Side-chain replacements in a nanobody against a KEOPS complex subunit

The starting design is a 125-residue nanobody that lays its CDR3 loop across a strand and a helix of its target, a KEOPS complex subunit from Candidatus Thermoplasmatota.

Target sequence: MRSAVIEIEFEERKDLDIIFRSVKPEVEKEIPKTKVSIEKIDNKMMILRIESKDTSSLRAACNSFLRWIETARSVKEVIEVEDN

Starting design: QVQLQESGGGLVQAGGSLRLSCAASGGTSNLKAMGWFRQAPGKEREFVAASGKSGDSTYYADSVRGRFTISRDNAKNTVYLEMNSLKPEDTAVYYCAATRLRVRRPSNDLAYLFWGQGTQVTVSS

Modelled complex:
């Protein structure tokens, strides 16, 4: 088994909350031989924990969830610009 | 997607210097960190250095601290690695990497989504 912990910082609590809620459903999906969790810490940080059978699966899982997080953040930024 | 192009690698004698460059193109807004990793034959890829968006935070592996300097030119979307006092153990393929996420541990290669093709650095004695 191989594991990773990725700590992602946010400037504002509201950004953290929005991204966390967008990503949580994907984390709750069952993935064979892979365990994923996310937590919010100190109103400024999200911790992504991934455990997989091997390094290749771990990298694939990390890549997937980080792309999901970046996508959610990019959508939020577009919405905020349009509101101004 | 973001594309990264490294340059500046080559053959140099021990004690010498090299400057690596990595230019980013294609959707380069919001790159929160850019950095360098390296991989010697038969070894795992290891962290070398990383720079945050405005260059106000820089990070170095212990093995290169004091010898290597990372800098970033946001106008050119380019990160540089000035390598001084090179040793044979610095011989590796050097990879540029980037991420749009602000991560606490920029030494974690799993946090980077965009990677260059690598440039060879060879340090001979």
């Amino acid at each position: 088994m191989r594991s990773a912990v990725i700590e992602i910082e946010f400037e504002e609590r509201k950004d953290l909350d929005i991204i966390f809620r967008s990503v949580k459903p994907e984390v709750e999906k069952e993935i064979p031989k892979t365990k994923v969790s996310i937590e919010k810490i100190d109103n400024k940080m999200m911790i992504l924990r991934i455990e997989s059978k091997d390094t290749s699966s771990l990298r694939a899982a990390c890549n997937s969830f980080l792309r999901w997080i970046e996508t959610a953040r990019s959508v939020k930024e577009v919405i905020e610009v349009e509101d101004n | 997607q973001v594309q990264l192009q490294e340059s500046g690698g080559g053959l140099v004698q021990a004690g010498g210097s090299l400057r690596l460059s990595c230019a980013a193109s294609g959707g380069t807004s919001n790159l929160k960190a850019m950095g360098w990793f390296r991989q010697a034959p038969g070894k795992e890829r290891e962290f070398v250095a990383a720079s945050g968006k405005s260059g106000d935070s820089t990070y170095y592996a212990d093995s290169v601290r004091g010898r290597f300097t990372i800098s970033r030119d946001n106008a050119k979307n380019t990160v540089y690695l000035e390598m001084n006092s090179l040793k044979p153990e610095d011989t590796a393929v050097y990879y540029c990497a980037a991420t749009r996420l602000r991560v606490r541990r920029p030494s974690n290669d799993l946090a980077y989504l965009f990677w260059g093709q690598g440039t060879q650095v060879t340090v001979s004695s």

All structures and effects described here are model predictions, untested by experiment. Numbering is sequential along each chain, and positions 99 to 114 always belong to the binder's CDR3.

Along the strand, Arg102 and Arg104 pair backbone to backbone with target Glu9 and Glu7. Along the helix, Leu101, Leu110 and Leu113 supply nonpolar packing, while Arg100 and Asp109 form salt bridges with target Glu70 and Arg59.

What follows from changing asparagine 30 to serine, in the binder's CDR1, and phenylalanine 114 to isoleucine? Predicted affinity falls sharply. Asn30 had hydrogen-bonded to target Glu77, and Phe114 had grazed target Glu70. The variant cannot be placed reliably, so neither replacement can be singled out.

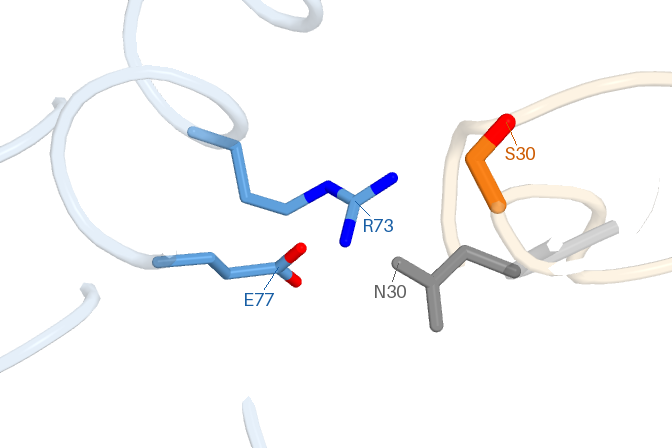
Asparagine 30 to serine on the earlier pose, near target Arg73 and Glu77, with the old side chain gray, the new one orange and target residues blue. These views use one predicted model apiece and draw its polar contacts as dashes; the discussion ignores those that don't recur across predictions.

How does valine 103 to isoleucine compare with the starting design? It ranks better and becomes the running best. Valine lightly touches target Ile6, Glu7 and Ile8, whereas isoleucine brushes only Glu7. Binder Asn30 also loses its hydrogen bond, and Arg104 its packing against target Met45, so the contacts do not explain the gain.

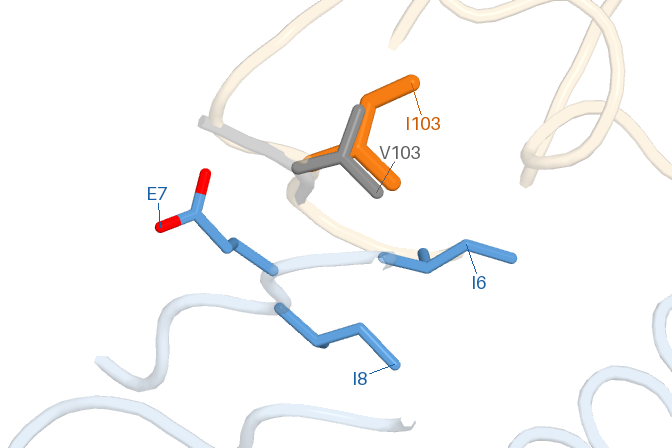
Valine 103 to isoleucine beside target Ile6, Glu7 and Ile8.

What do arginine 100 to aspartate and arginine 102 to isoleucine do together? They are predicted to destabilize the complex greatly. Position 100 trades a salt bridge with target Glu70 for one with target Arg73, leaving a negative charge beside Glu70. Ile102 keeps the backbone pairing but loses the salt bridge to target Glu11. Either electrostatic change could be costly.

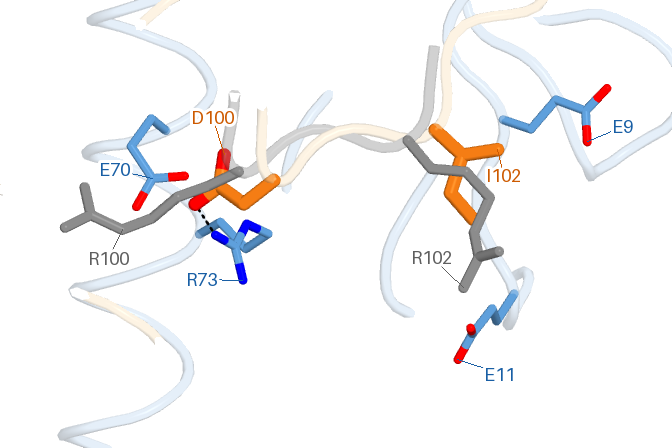
Arginine 100 to aspartate and arginine 102 to isoleucine, with target Glu9, Glu11, Glu70 and Arg73.

How do leucine 101 to phenylalanine, arginine 102 to lysine and leucine 110 to isoleucine fare? The variant ranks far worse, with no dependable pose. Leu101 had nestled among target Ile8, Leu66, Ile69 and Glu70, and Leu110 against target Leu58, Arg59 and Cys62. Each replacement keeps its broad chemical class, suggesting that shape matters.

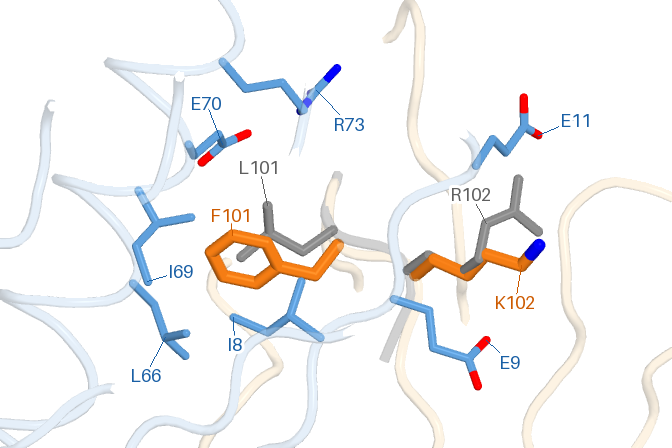
Leucine 101 to phenylalanine and arginine 102 to lysine on the earlier pose, near target Ile8, Glu9 and Leu66.

What is the effect of alanine 111 to tyrosine? Predicted affinity is much lower. Alanine just reaches target Ile6 and Leu66, and the variant's placement is uncertain. There may be too little room here for a ring.

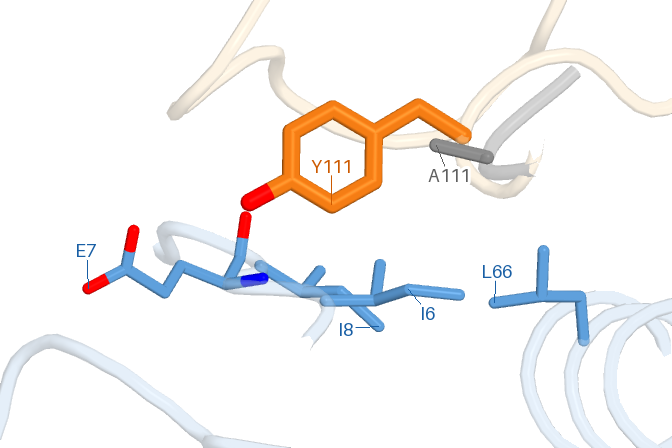
Alanine 111 to tyrosine on the earlier pose, near target Ile6 and Leu66.

What happens with arginine 100 to alanine, arginine 102 to isoleucine and leucine 113 to isoleucine? Predicted affinity rises, and all three carry forward. Ala100 gives up the salt bridge to target Glu70 but removes a positive charge beside target Arg73. Ile102 retains the backbone pairing and packs against target Glu11 in place of a salt bridge. Ile113 stays against the helix, exchanging packing on target Asn63 for a backbone hydrogen bond. Relief of repulsion may help, though no replacement is isolated.

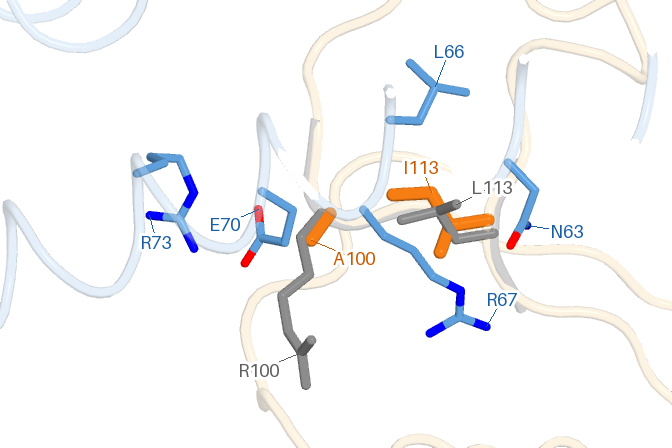
Leucine 113 to isoleucine and arginine 100 to alanine, with target Asn63, Glu70 and Arg73.

Where do threonine 99 to isoleucine, alanine 100 to aspartate and isoleucine 113 to leucine leave the design? It ranks far worse and has no trustworthy pose. Thr99 had no steady target contact, while Ala100 and Ile113 lay by target Glu70. Aspartate might again repel that glutamate.

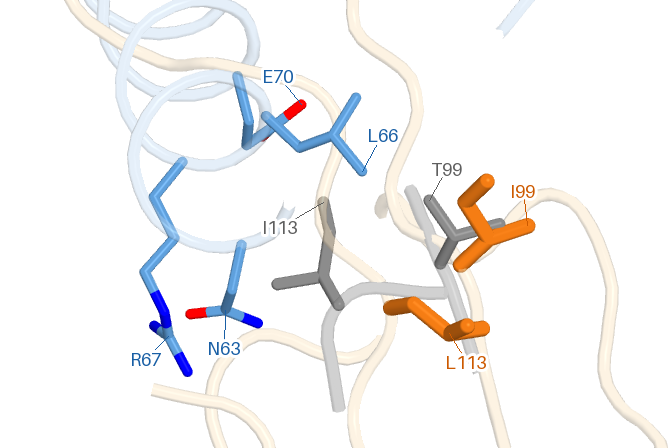
Isoleucine 113 to leucine and threonine 99 to isoleucine on the earlier pose, with target Asn63 and Glu70.

And threonine 99 to isoleucine with isoleucine 113 to leucine, keeping Ala100? Predicted affinity again falls steeply and the pose is unresolved, so the loss does not require aspartate. Ile99 may disturb the loop, or leucine may now fit less well against target Asn63 and Leu66.

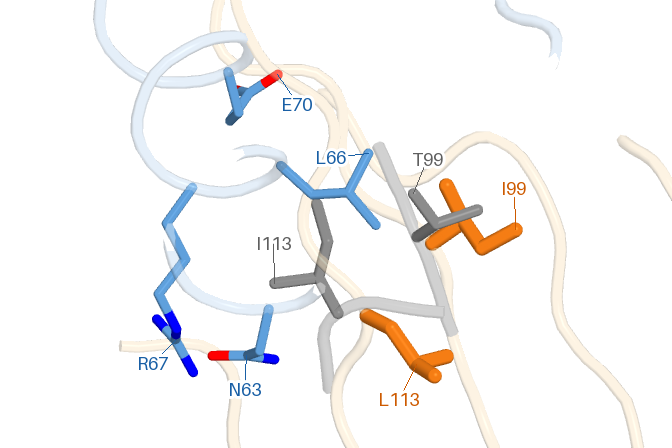
Threonine 99 to isoleucine and isoleucine 113 to leucine on the earlier pose, with target Leu66 and Arg67.

What comes of aspartate 109 to serine and leucine 110 to phenylalanine? The pair is predicted to stabilize the complex and joins the running best. Ser109 holds target Arg59 by a hydrogen bond instead of a salt bridge. Phe110 keeps leucine's partners and also reaches target Ala4 and Thr55, while Ala111 settles onto target Ile6. The ring plausibly fills the space between strand and helix better, although serine may contribute.

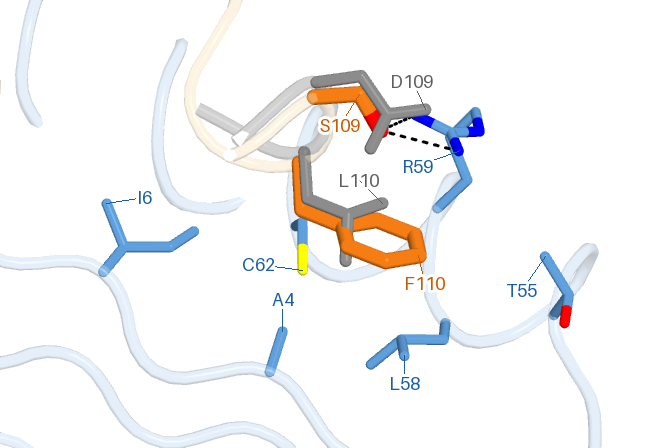
Leucine 110 to phenylalanine and aspartate 109 to serine, with target Ala4, Thr55, Leu58, Arg59 and Cys62.

How does the design respond to isoleucine 103 to valine and tyrosine 112 to tryptophan? They are expected to reduce affinity greatly. Ile103 had only skimmed target Glu7, and Tyr112 target Asn63 and Leu66. Without a reliable new pose, these light contacts explain little.

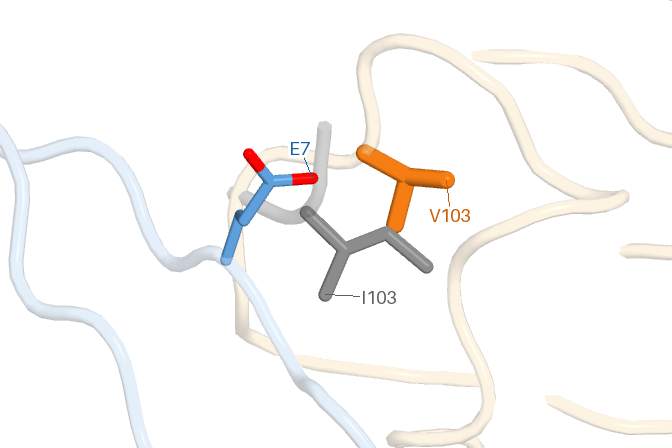
Isoleucine 103 to valine on the earlier pose, beside target Glu7.

What about leucine 101 to tyrosine with arginine 104 to serine? Predicted affinity is far lower. Tyr101 leaves target Leu66, reaches target Arg73 and hydrogen-bonds to the backbone of target Glu70. Ser104 still contacts target Glu7 but loses the backbone pairing, along with the salt bridge to target Glu9 and packing on target Met45. The hold on both helix and strand may suffer.

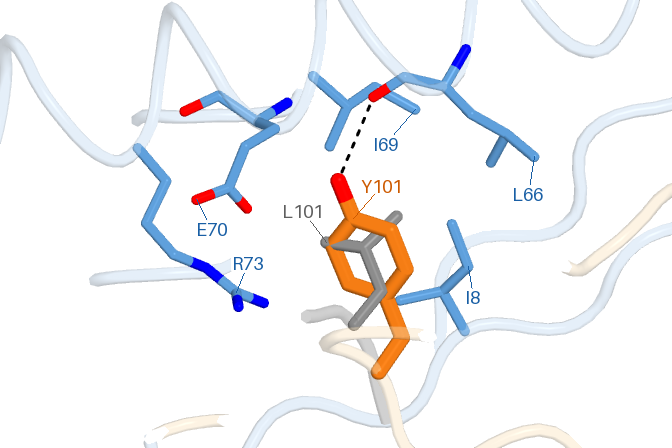
Leucine 101 to tyrosine among target Ile8, Leu66, Ile69, Glu70 and Arg73.

How do alanine 100 to asparagine, leucine 101 to glutamate and isoleucine 102 to arginine rank? They rank far worse, and no convincing pose emerges. Ala100 had rested on target Glu70, and Ile102 on target Glu9 and Glu11. Putting a charge into Leu101's largely nonpolar pocket is a likely, though unisolated, cause.

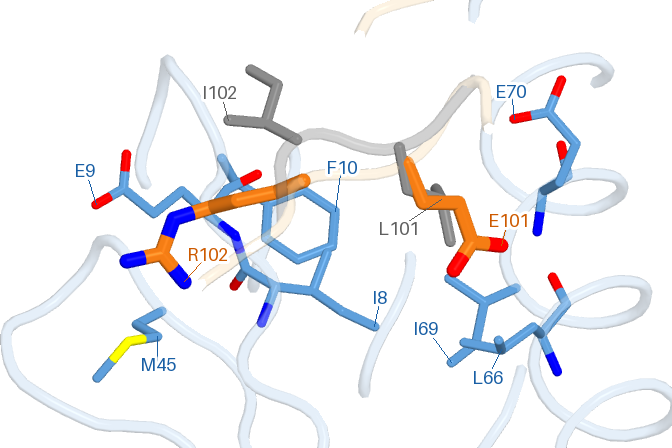
Leucine 101 to glutamate and isoleucine 102 to arginine on the earlier pose, near target Ile8, Glu9 and Ile69.

What does tyrosine 112 to tryptophan do alone? Predicted affinity falls a long way. Tyrosine's glancing contacts with target Asn63 and Leu66 give way to no steady contact, and Leu101 loses its packing on target Glu70. The larger ring may alter how the loop sits.

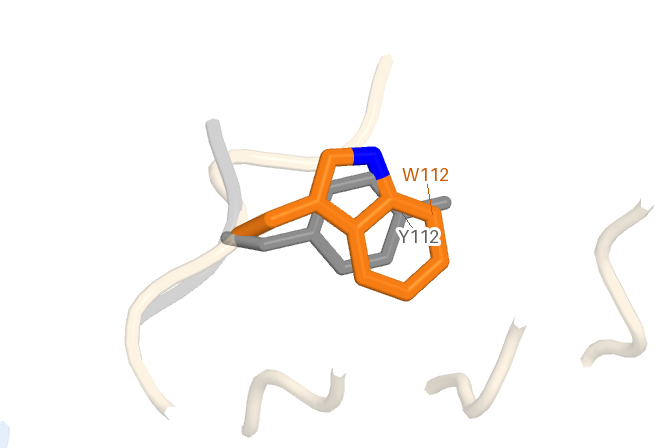
Tyrosine 112 to tryptophan, with the old binder laid onto the new pose and no target residue close enough to draw.

And leucine 101 to tyrosine by itself? It is predicted to destabilize the complex strongly. Tyrosine keeps leucine's partners and adds hydrogen bonds to the backbone of target Leu66 and Glu70, but Ala111 no longer packs against target Ile6. Accommodating the ring may cost more than the new bonds return.

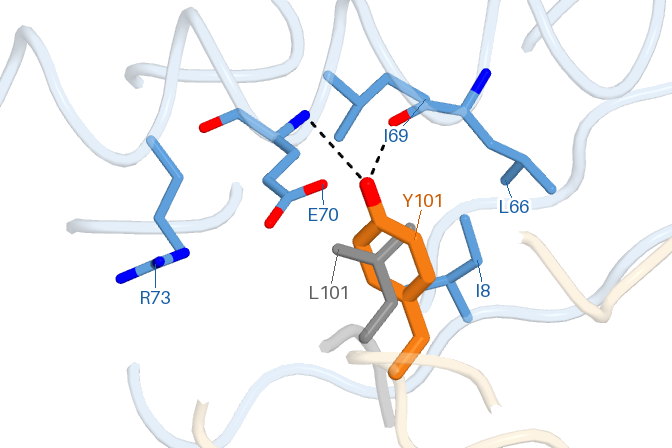
Leucine 101 to tyrosine with target Ile8, Leu66, Ile69 and Glu70.

What results from arginine 105 to histidine and serine 109 to glycine? The variant ranks far worse, and its position is uncertain. Arg105 had formed a salt bridge with target Glu7, and Ser109 a hydrogen bond with target Arg59. Histidine is shorter and mostly neutral, and glycine has no hydroxyl, so both links are probably at risk.

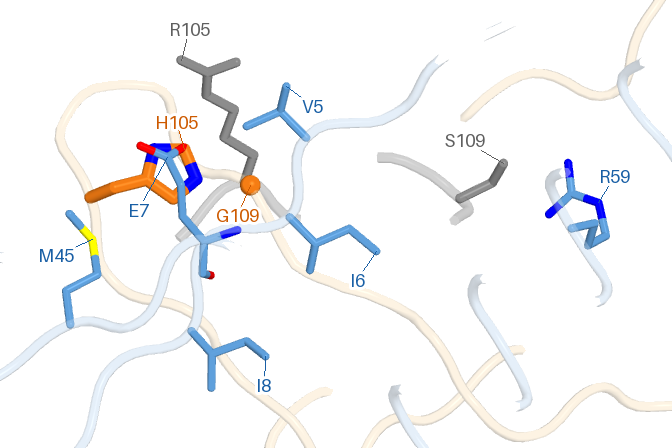
Serine 109 to glycine and arginine 105 to histidine on the earlier pose, with target Glu7 and Arg59.

How do asparagine 108 to lysine and phenylalanine 110 to valine perform? They are expected to reduce affinity sharply. Position 108 loses its hydrogen bond to the backbone of target Val5, and the pose shifts, putting Val110 against target Glu9, away from phenylalanine's pocket. Leu101 parts from target Leu66, and binder framework Glu44 from target Arg2. Either replaced residue may have helped hold the loop in register.

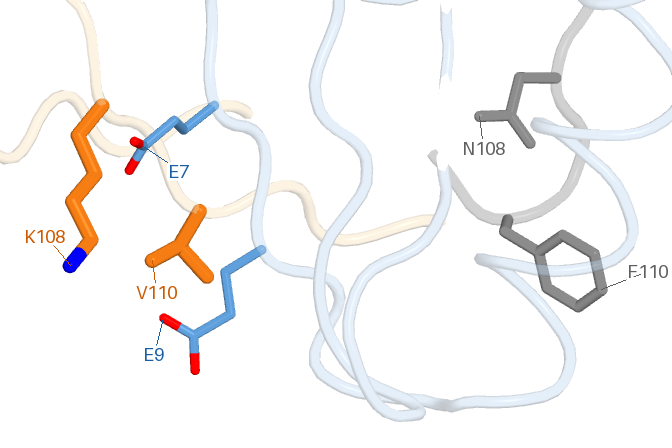
Phenylalanine 110 to valine and asparagine 108 to lysine, with the old binder laid onto the new pose near target Glu7 and Glu9.

What does phenylalanine 110 to arginine bring? Predicted affinity is much lower, with no well-defined pose. The pocket lined by target Ala4, Leu58 and Cys62 probably suits a charged group poorly, especially with target Arg59 alongside.

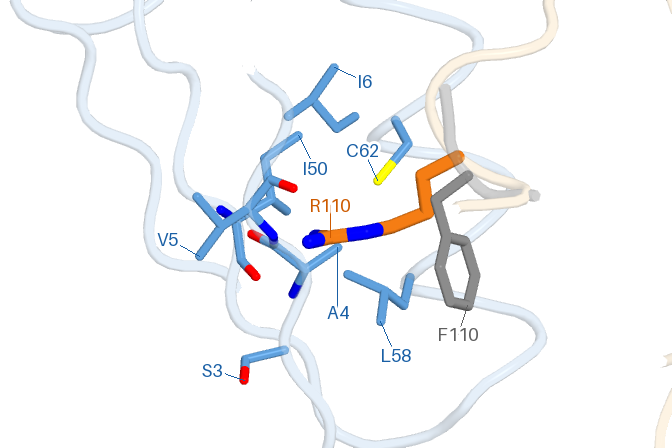
Phenylalanine 110 to arginine on the earlier pose, near target Ala4, Leu58 and Cys62.

What is the outcome of alanine 100 to valine, isoleucine 103 to tyrosine and isoleucine 113 to leucine? The combination ranks far worse and cannot be positioned with confidence. Added bulk near target Glu70 or Glu7 may interfere. Every return to Leu113 has fared badly, but always alongside other replacements.

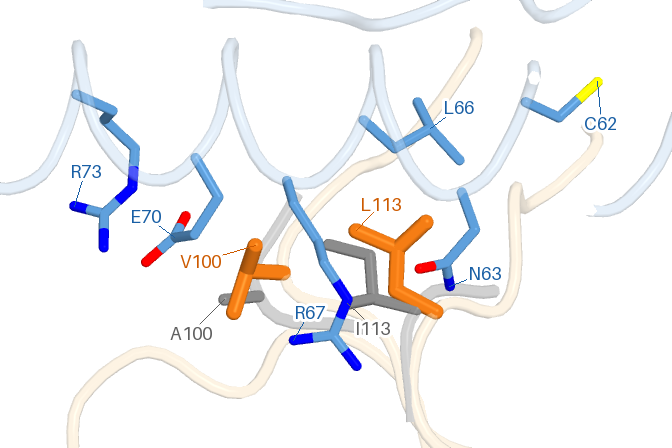
Isoleucine 113 to leucine and alanine 100 to valine on the earlier pose, near target Asn63, Leu66 and Glu70.

How does leucine 101 to threonine compare with the running best? Predicted affinity is lower. Of leucine's target partners, threonine retains only Ile8. Ser109 gains a backbone hydrogen bond to target Arg59, but Ile113 loses its bond to target Asn63, and binder Glu44 its salt bridge. Threonine seems too short and polar to span the pocket.

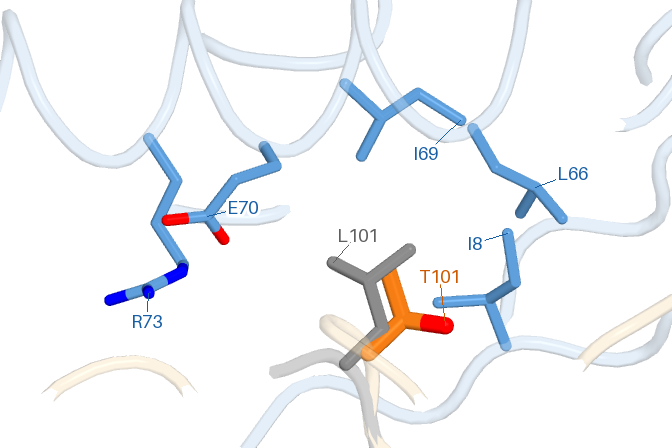
Leucine 101 to threonine with target Ile8, Leu66, Ile69 and Glu70.

The best design overall ranks far better than the start and has a confidently predicted interface. Its replacements give it Ala100, Ile102, Ile103, Ser109, Phe110 and Ile113.

Final design: QVQLQESGGGLVQAGGSLRLSCAASGGTSNLKAMGWFRQAPGKEREFVAASGKSGDSTYYADSVRGRFTISRDNAKNTVYLEMNSLKPEDTAVYYCAATALIIRRPSNSFAYIFWGQGTQVTVSS

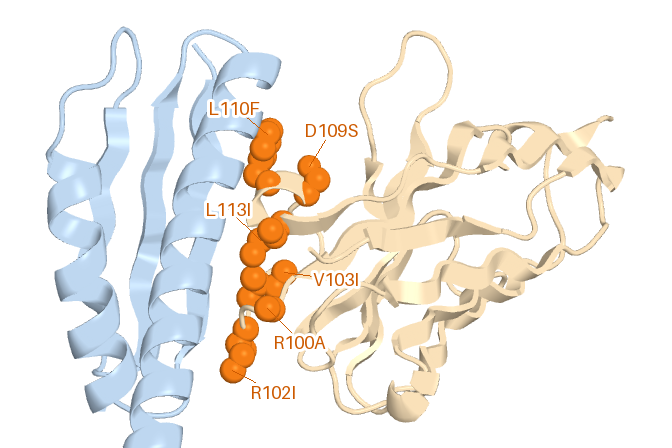
The final complex, with the target pale blue, the binder pale orange and side chains that differ from the start as orange spheres.

The predictions favor a CDR3 with well-fitted nonpolar anchors: leucine at 101 between target Ile8 and the helix, phenylalanine at 110 between target Ala4 and Leu58, and isoleucine at 113 against target Leu66 and Arg67. Along the strand, the favored design keeps backbone pairing through 102 and 104, arginines at 104 and 105 for target Glu9 and Glu7, and Asn108's bond to target Val5. It also has isoleucine at 103, a small neutral residue at 100 and serine at 109, though the last two arrive only in combinations.

The predictions disfavor tyrosine or threonine at 101, arginine at 110, tyrosine at 111 and tryptophan at 112, each on its own, and less certainly aspartate at 100. On this surface, fit appears to count for more than added hydrogen bonds, even at positions that hardly touch the target.